# Swapping residues in a minibinder for FlaF

The target is the flagellar protein FlaF from Rhodospirillales.

Target sequence: MSQPIQIESLKIGEQDAFGLVEAAITLDQSRGDKARLAAALEQNLQLWVAIRTLVSDATSGLPDAVKTNLTRLSDFVADTTLKKGVEISDNTITTLVNVNLQISEGLLESANRT

Starting binder sequence: SIIKEGVLKDQPKMLSLMDQYNFYENLKMNTGSKKDKKEYSEIMEKLLKEYKETLKEYMILFRMQ

In silico complex, binder last:
């Protein structure tokens, strides 16, 4: 906490955790509706691209193992979304939701330690 | 499986907690009062704790499907 005024934070935090859950809810509510699924997948991909960027650029505050895991997950989300789009299975939707919930919970636990 | 729709459907509690947290964060950012900043931070901390507890409950339900 070396910055008393937070202007355009480049660190991953509560807002990213909130976004992950919002995206998970949107994905979960999109089942059976390809138009809603397309929008949900785009929202989720944009979030994971931003996470990947922050992990790549932020060299402090995250252990290397966490950075590696988030990068791998972002690649999974991107590959899944860009390869199949709305043709993903219901099980794949479940996987994307579960990934988002688990990472959100983990991020909030990390923020709690500071 | 019988559970066809996700368990996250109709999540007004989590969305409300997010909105409340963001509301007090905005108040905290816009006040010059140290007393008010401390009060807002305490409220935010309680909201975040309740949010984390609620998230864990939904993750348990999600795993059960």
């Amino acid at each position: 906490m070396s910055q008393p005024i937070q202007i355009e934070s480049l660190k991953i935090g509560e807002q990213d955790a909130f976004g992950l859950v919002e995206a998970a809810i949107t994905l979960d509510q999109s089942r059976g509706d390809k138009a809603r699924l397309a929008a949900a997948l785009e929202q989720n991909l944009q979030l994971w691209v931003a996470i990947r960027t922050l992990v790549s650029d932020a060299t402090s505050g995250l252990p290397d193992a966490v950075k590696t895991n988030l990068t791998r997950l972002s690649d999974f989300v991107a590959d899944t979304t860009l390869k199949k789009g709305v043709e993903i299975s219901d099980n794949t939707i479940t996987t994307l939701v579960n990934v988002n919930l688990q990472i959100s919970e983990g991020l909030l636990e990390s923020a709690n330690r500071t | 499986s019988i559970i066809k729709e996700g368990v996250l459907k109709d999540q007004p509690k989590m969305l409300s907690l997010m909105d409340q947290y963001n509301f007090y964060e905005n108040l905290k950012m816009n006040t010059g009062s140290k007393k008010d900043k401390k009060e807002y931070s305490e409220i935010m901390e309680k909201l975040l704790k309740e949010y984390k507890e609620t998230l864990k409950e939904y993750m348990i339900l999600f795993r059960m499907q």

Every structure and every effect on binding described here is computed, with no experiment behind it.

## Y21M+M29T+L48Y

If Y21M+M29T+L48Y were built, would it beat the starting design? Probably not; it is predicted to fall short. The binder's first helix loses an aromatic ring and gains a threonine, while its second gains a ring. Neither version can be placed reliably on FlaF, so contacts cannot explain the difference. The starting design stays.

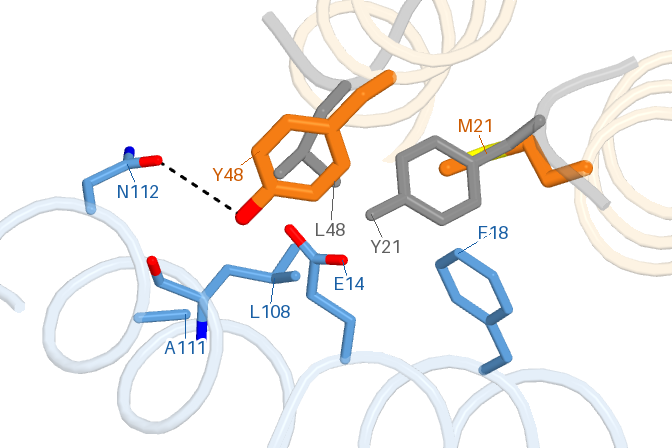
L48Y and Y21M near target Glu14, Phe18 and Leu108, with old side chains in gray, new ones in orange and target residues in blue. Only one of the repeated predictions is pictured each time, with dashes for its possible hydrogen bonds; a bond that most other predictions lack is treated as absent in the text.

## K34E

How does K34E compare with the starting design? It is predicted to outperform it by far. The binder now takes a well-defined position on FlaF, although its new Glu34, in the second helix, makes no lasting contact with the target. The charge reversal may act indirectly, perhaps through the binder's own fold. K34E is carried forward in the best design so far.

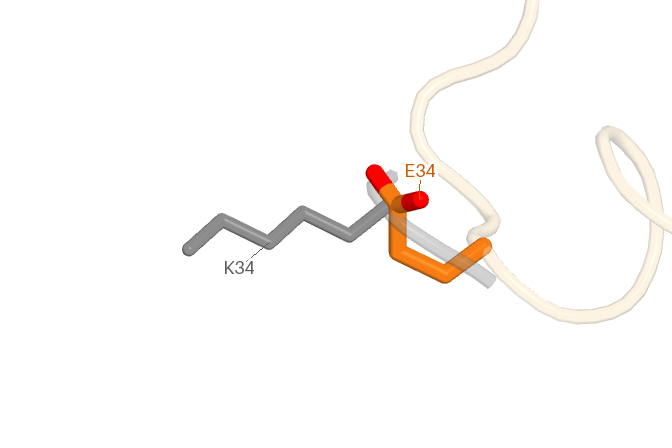
K34E, with no target residue close enough to be drawn.

## S41E

Is S41E a swap you would regret ordering? Probably; predicted binding gets much worse. Binder Ser41, in the second helix, has no steady partner on FlaF, yet a larger, negative glutamate here leaves the binder's placement uncertain. Contacts offer no explanation, but extra negative charge is evidently no general recipe.

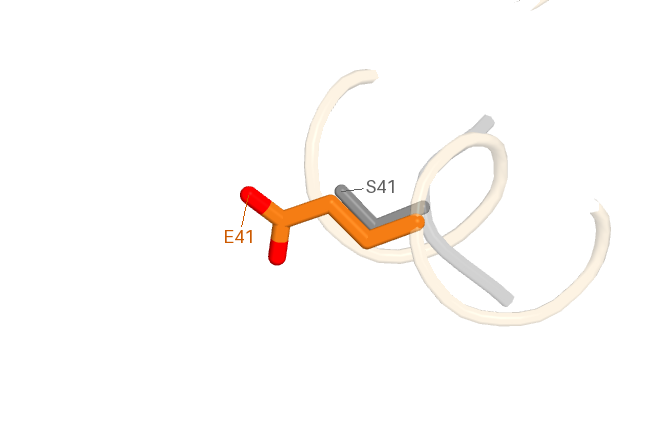
S41E, with no target residue within drawing range.

## D19S

What would you anticipate from D19S? The prediction is a steep decline. Binder Asp19, in the first helix, does not consistently touch the target, but trading its carboxylate for a small hydroxyl leaves no dependable arrangement of the complex. Serine favors helices only weakly, and the lost charge may matter within the binder, though both ideas are conjecture.

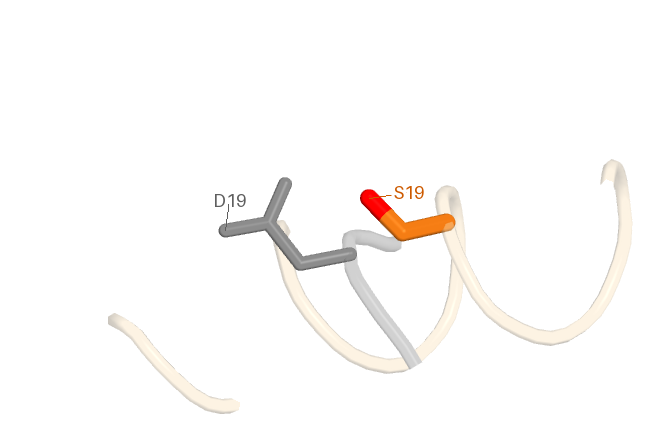
D19S, with no target residue near enough to appear.

## Q11N+M29F+Y51T

Should Q11N+M29F+Y51T count as a gain? No, it is expected to lose a great deal of binding. Beforehand, binder Gln11, in the first helix, rests against target Ile25 and hydrogen-bonds to Asp28 and Gln29. Binder Tyr51, in the second, lies against target Phe18 and Leu108, while binder Met29 has no regular contact.

The variant finds no convincing fit. Asparagine may be too short for those hydrogen bonds, and threonine too small for that hydrophobic patch, but the swaps cannot be judged separately.

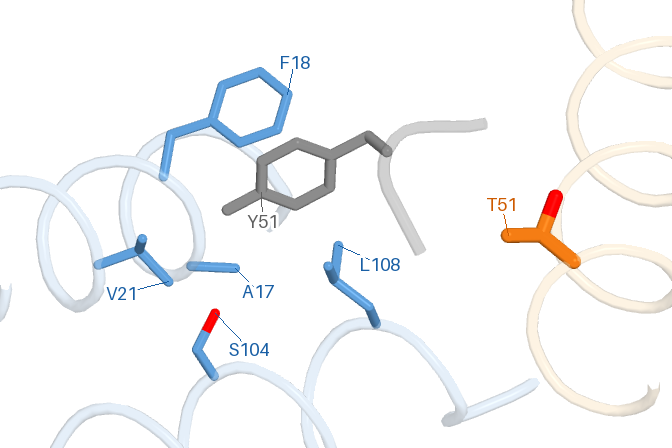
Y51T laid onto the earlier design's pose, near target Phe18, Val21 and Leu108.

## E39K

Is E39K worth synthesizing if the goal is tighter binding? No, it is predicted to bind far worse. Binder Glu39, in the second helix, makes no persistent target contact, and with lysine there the docking becomes unreliable. This charge reversal runs opposite to K34E, but S41E argues against net charge as the whole story. The contacts leave the cause open.

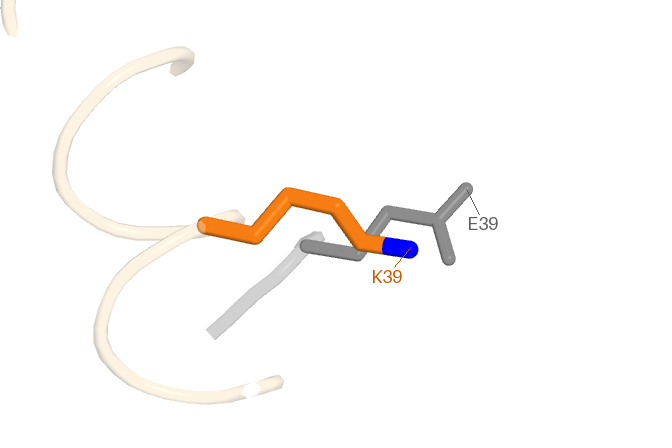
E39K, with no target residue in the immediate vicinity.

## Q11M+M14Y+F62K

Would Q11M+M14Y+F62K, once built, beat the best design so far? Probably not; it is computed to fall far short. Methionine cannot reproduce binder Gln11's hydrogen bonds. A bulky ring replaces binder Met14, which meets target Val21 from the first helix. A charge replaces binder Phe62, which sits late in the second helix against target Asp28, Thr94, Val97 and Asn98. The variant has no clear binding position, and any of these swaps could be responsible.

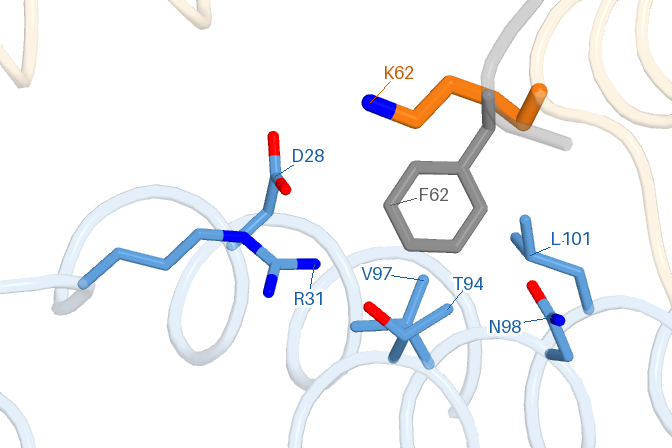
F62K among target Asp28, Arg31, Thr94, Val97 and Asn98.

## F62Y

How does F62Y measure up to the best design so far? It is predicted to underperform badly. Binder Tyr62 still touches target Val97 and Asn98 and gains a hydrogen bond to Arg31, but it loses phenylalanine's packing against Asp28 and Thr94. Accommodating the extra hydroxyl may shift the ring out of a snug fit, at a cost the new hydrogen bond does not repay.

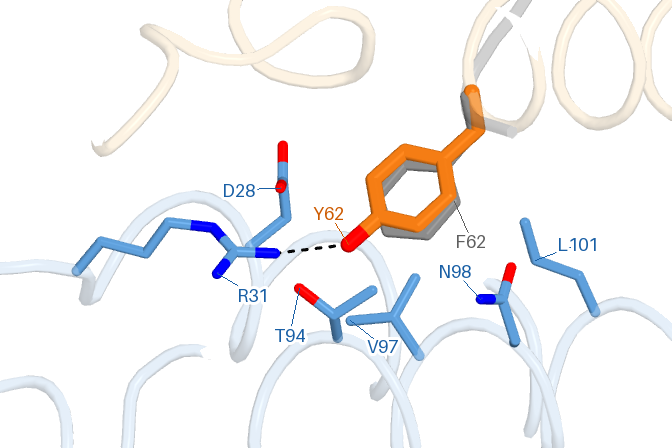
F62Y beside target Asp28, Arg31, Thr94, Val97 and Asn98.

## L15V+Y51R+F62K

Would you regret ordering L15V+Y51R+F62K? Probably; modelled binding drops sharply. Binder Leu15 reaches from the first helix to target Glu22 and Ile25, and valine is shorter. The other swaps put positive charges where binder rings covered target Phe18, Leu108 and Val97. No trustworthy complex emerges. Lost hydrophobic packing is a plausible cause, though no single swap can be blamed.

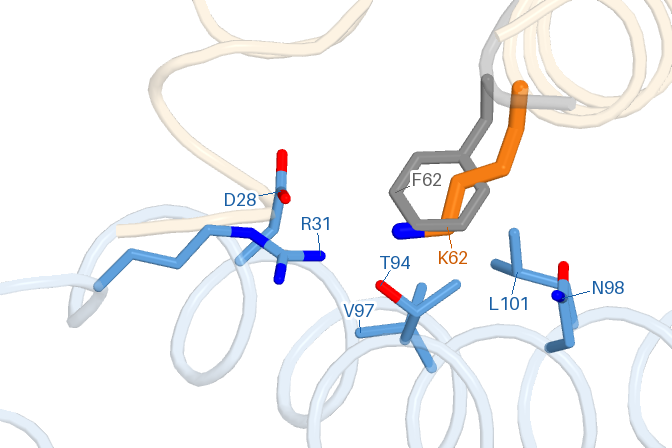
F62K laid onto the earlier design's pose, near target Thr94, Val97 and Asn98.

## Q11K

What outcome would you expect from Q11K? A large decline is predicted. Binder Lys11 keeps the packing against target Ile25 and forms a salt bridge with Asp28, in place of glutamine's hydrogen bonds to Asp28 and Gln29. An amide can both donate and accept hydrogen bonds, whereas lysine only donates, which may make glutamine the better match for this polar spot.

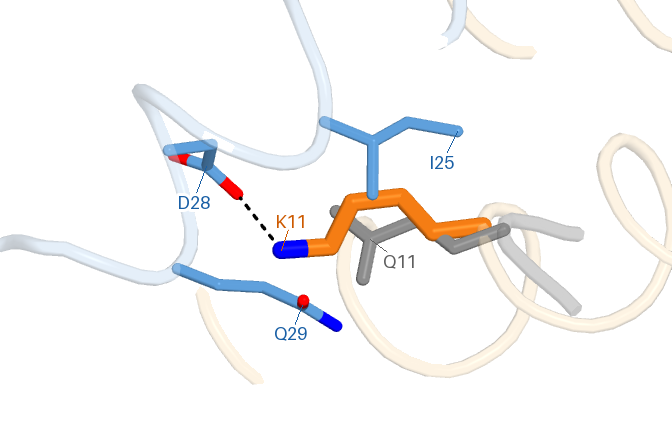
Q11K facing target Ile25, Asp28 and Gln29.

## Y21E+N22D+R63M

Does Y21E+N22D+R63M qualify as a gain? No, the computed loss of binding is large. In the binder's first helix, Tyr21 hydrogen-bonds to target Glu14 and leans on Phe18, while binder Asn22 hydrogen-bonds to target Gln15. Arg63, near the binder's end, only grazes target Asn98 and Gln102.

After the swaps, the binder has no settled position. Removing the ring and bringing negative charges near target Glu14 could both hurt, but their effects are mixed with that of R63M.

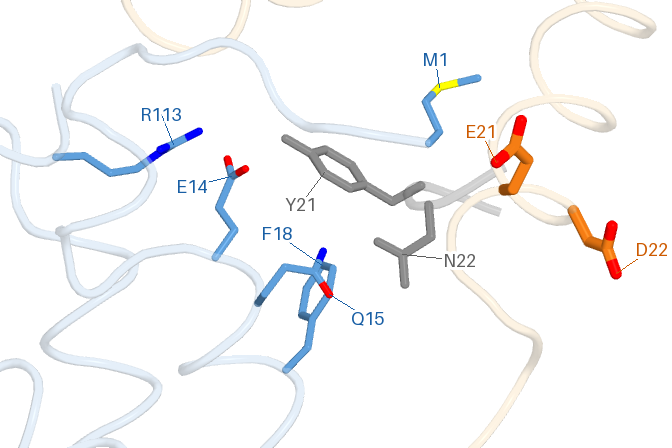
Y21E and N22D laid onto the earlier design's pose, near target Glu14, Gln15 and Phe18.

## Q11H+N30D+L48P

Is Q11H+N30D+L48P worth making? No, its expected binding is far weaker, and its placement is uncertain. Binder Leu48 touches target Phe18 from within the second helix, which proline could kink. Histidine may also miss the hydrogen bonds of binder Gln11, while binder Asn30 has no stable contact to lose. Proline is a natural suspect, but this step does not isolate it.

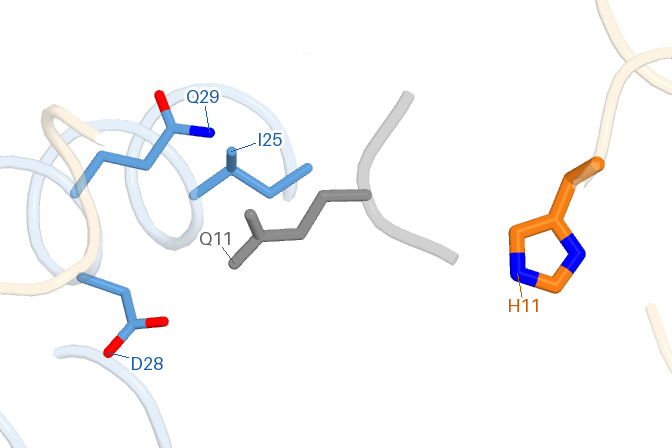
Q11H laid onto the earlier design's pose, near target Ile25, Asp28 and Gln29.

## L55I

Would a binder carrying L55I beat the best design so far? Probably not; it is predicted to trail by a wide margin. Binder Leu55, in the second helix, nestles against target Val21 and Glu105, whereas the isoleucine variant cannot be docked with confidence. Isoleucine is the same size but branches closer to the backbone, suggesting that shape matters here as well as hydrophobicity.

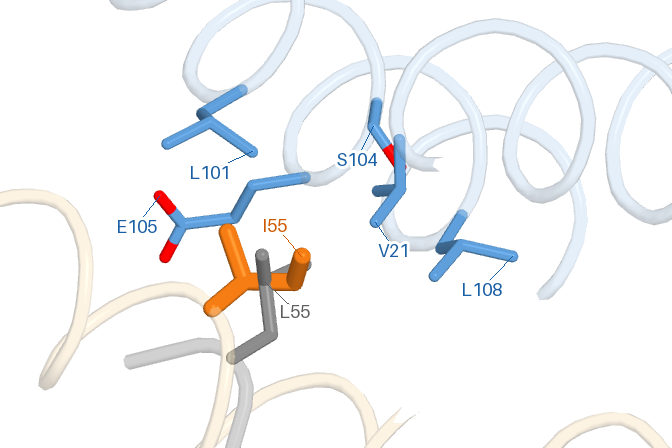
L55I among target Val21, Leu101, Ser104, Glu105 and Leu108.

## M18K

How does M18K fare against the best design so far? It is expected to do much worse. Binder Met18, in the first helix, spans target Phe18, Val21 and Glu22. Lysine still touches Phe18 and forms a salt bridge with Glu22, but lets go of Val21.

The effects spread. Binder Leu8 picks up target Ile25 and Asp28, and binder Leu48 picks up Glu14. Meanwhile, the binder's Gln11 loses its hydrogen bond to target Asp28, its Met14 leaves Val21, and its Leu15 leaves Ile25. A charge in this largely hydrophobic patch seems to unsettle the first helix's fit.

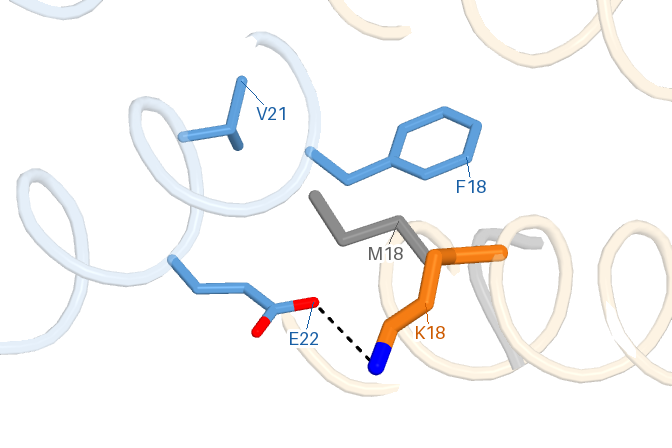
M18K facing target Phe18, Val21 and Glu22.

## R63E

Would ordering R63E be cause for regret? Probably; computed binding becomes far poorer. Binder Arg63 merely brushes target Asn98 and Gln102, whereas glutamate makes a hydrogen bond to Gln102. That looks like a local gain, so the contacts do not account for the result. The charge reversal may be unfavorable near the helix's C-terminal end, where positive residues are generally preferred.

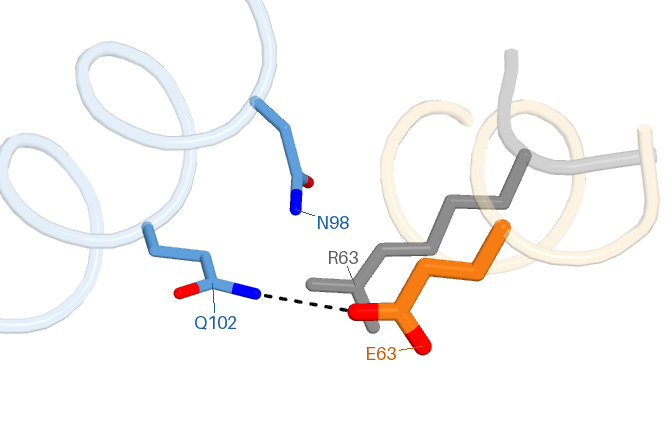
R63E beside target Asn98 and Gln102.

## L48P+L55M+R63G

If you tried L48P+L55M+R63G, what would you anticipate? The prediction is a severe decline. All these swaps lie in the binder's second helix, where Leu48 meets target Phe18, Leu55 meets target Val21 and Glu105, and Arg63 skims the surface. The variant lacks a reliable binding arrangement. Proline and glycine both tend to destabilize helices, so the result says little about methionine at position 55 alone.

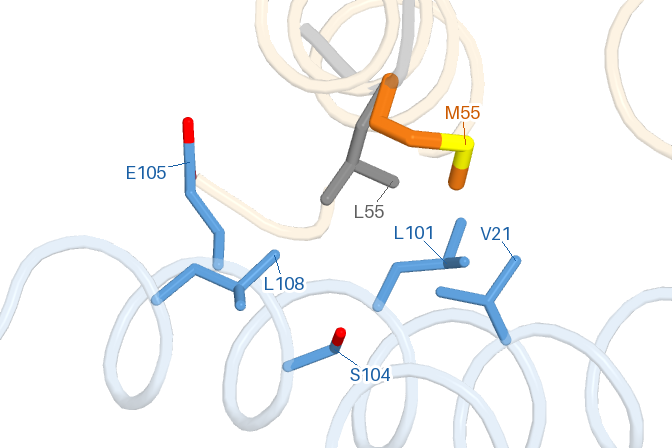
L55M laid onto the earlier design's pose, near target Val21, Ser104 and Glu105.

## S16E+M18I+Y51F

Should S16E+M18I+Y51F be considered a gain? Yes, it is predicted to bind better. Binder Phe51 keeps tyrosine's contacts with target Phe18 and Leu108 and adds Val21. Binder Ile18 holds target Phe18 and Glu22 but gives up methionine's contact with Val21. Position 16, in the binder's first helix, has no steady target contact before or after. Elsewhere, binder Leu48 gains target Glu14, and binder Leu55 gains target Ser104.

Dropping the hydroxyl may let the ring settle further into the hydrophobic patch, while isoleucine keeps position 18 nonpolar. No swap earns the credit alone, and all three join K34E in the best design so far.

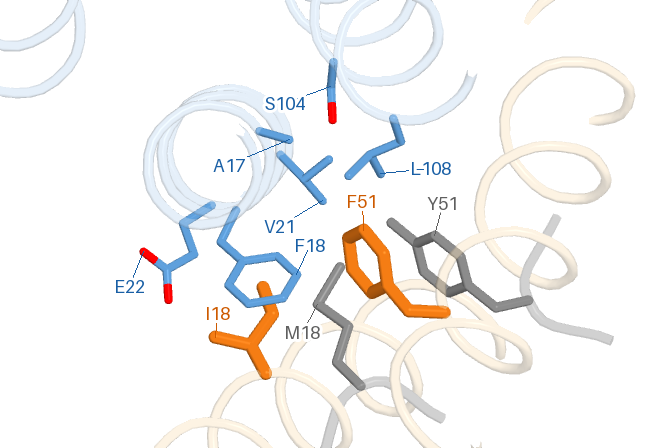
Y51F and M18I near target Phe18, Val21, Glu22 and Leu108.

## Y58W

Is Y58W worth synthesizing for a tighter grip? No, it is modelled as binding much more weakly. Binder Tyr58, in the second helix, rests on target Leu101, and the larger tryptophan also reaches Val21 and Ile25. Binder Leu8 gains target Ile25 and Asp28, and binder Met14 gains Ile25. However, binder Leu15 loses target Glu22, and binder Leu55 loses target Val21. The bulkier ring may push its neighbors out of place, so added contacts need not mean a better fit.

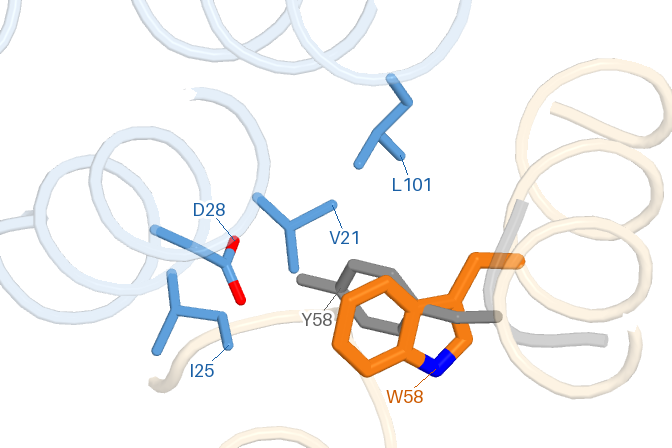
Y58W among target Val21, Ile25, Asp28 and Leu101.

## M14L+Y21N+K28W

Assuming M14L+Y21N+K28W were built, would it beat the best design so far? Probably not; it is predicted to fall far behind, with no dependable position on FlaF. In the binder's first helix, Met14 touches target Val21, Tyr21 engages target Glu14 and Phe18, and Lys28 has no lasting contact. Asparagine is probably too small to supply both tyrosine's hydrogen bond and its packing, although the branched leucine or bulky tryptophan could also contribute.

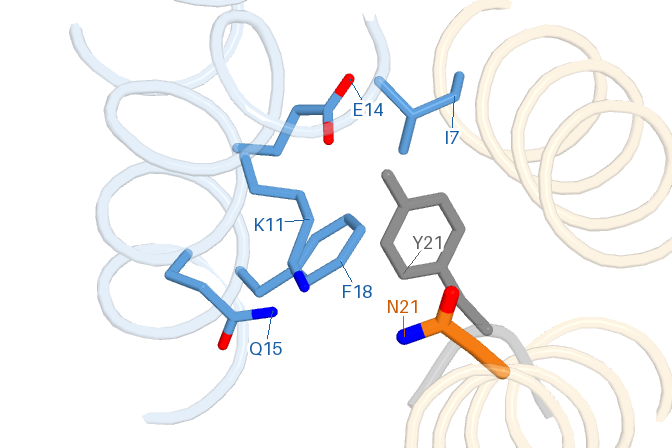
Y21N laid onto the earlier design's pose, near target Glu14, Gln15 and Phe18.

## What FlaF wants from a binder

The best design overall carries S16E+M18I+K34E+Y51F. It has a confidently modelled interface and is predicted to bind far better than the start.

Final binder sequence: SIIKEGVLKDQPKMLELIDQYNFYENLKMNTGSEKDKKEYSEIMEKLLKEFKETLKEYMILFRMQ

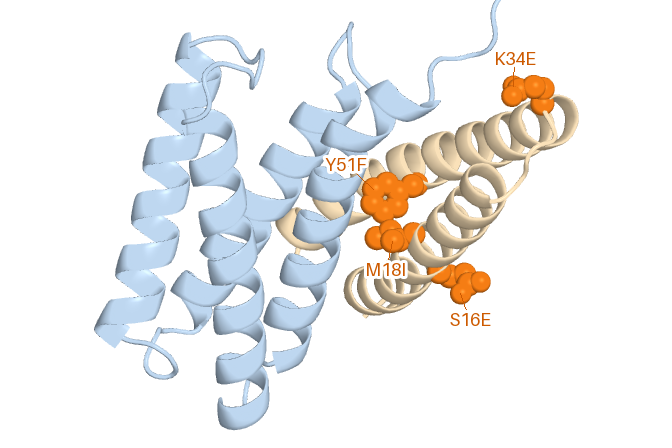
The final complex, with the target in pale blue, the binder in pale orange and the side chains of S16E+M18I+K34E+Y51F as orange spheres.

The predictions favor two binder helices laying nonpolar side chains over target Phe18, Val21, Ile25, Leu101 and Leu108. The first supplies Met14, Leu15 and a hydrophobic residue such as isoleucine at 18. The second supplies Leu48, Phe51, Leu55, Tyr58 and Met59, with Lys52 also lying against target Leu108 and Phe62 covering target Thr94, Val97 and Asn98. Exact shape appears to matter: single swaps favor leucine over isoleucine at 55, tyrosine over tryptophan at 58, and phenylalanine over tyrosine at 62.

Around that core, the favored design uses neutral hydrogen-bonding groups: binder Gln11 for target Asp28 and Gln29, binder Tyr21 for target Glu14, and binder Asn22 for target Gli15's amide. Of these, only Gln11 is tested by a single swap.

The predictions argue against lysine at binder positions 11 and 18, even though it forms salt bridges, and, less directly, against proline at 48. They also favor keeping binder Asp19, Glu34, Glu39, Ser41 and Arg63, which touch FlaF little or not at all, yet strongly affect computed binding.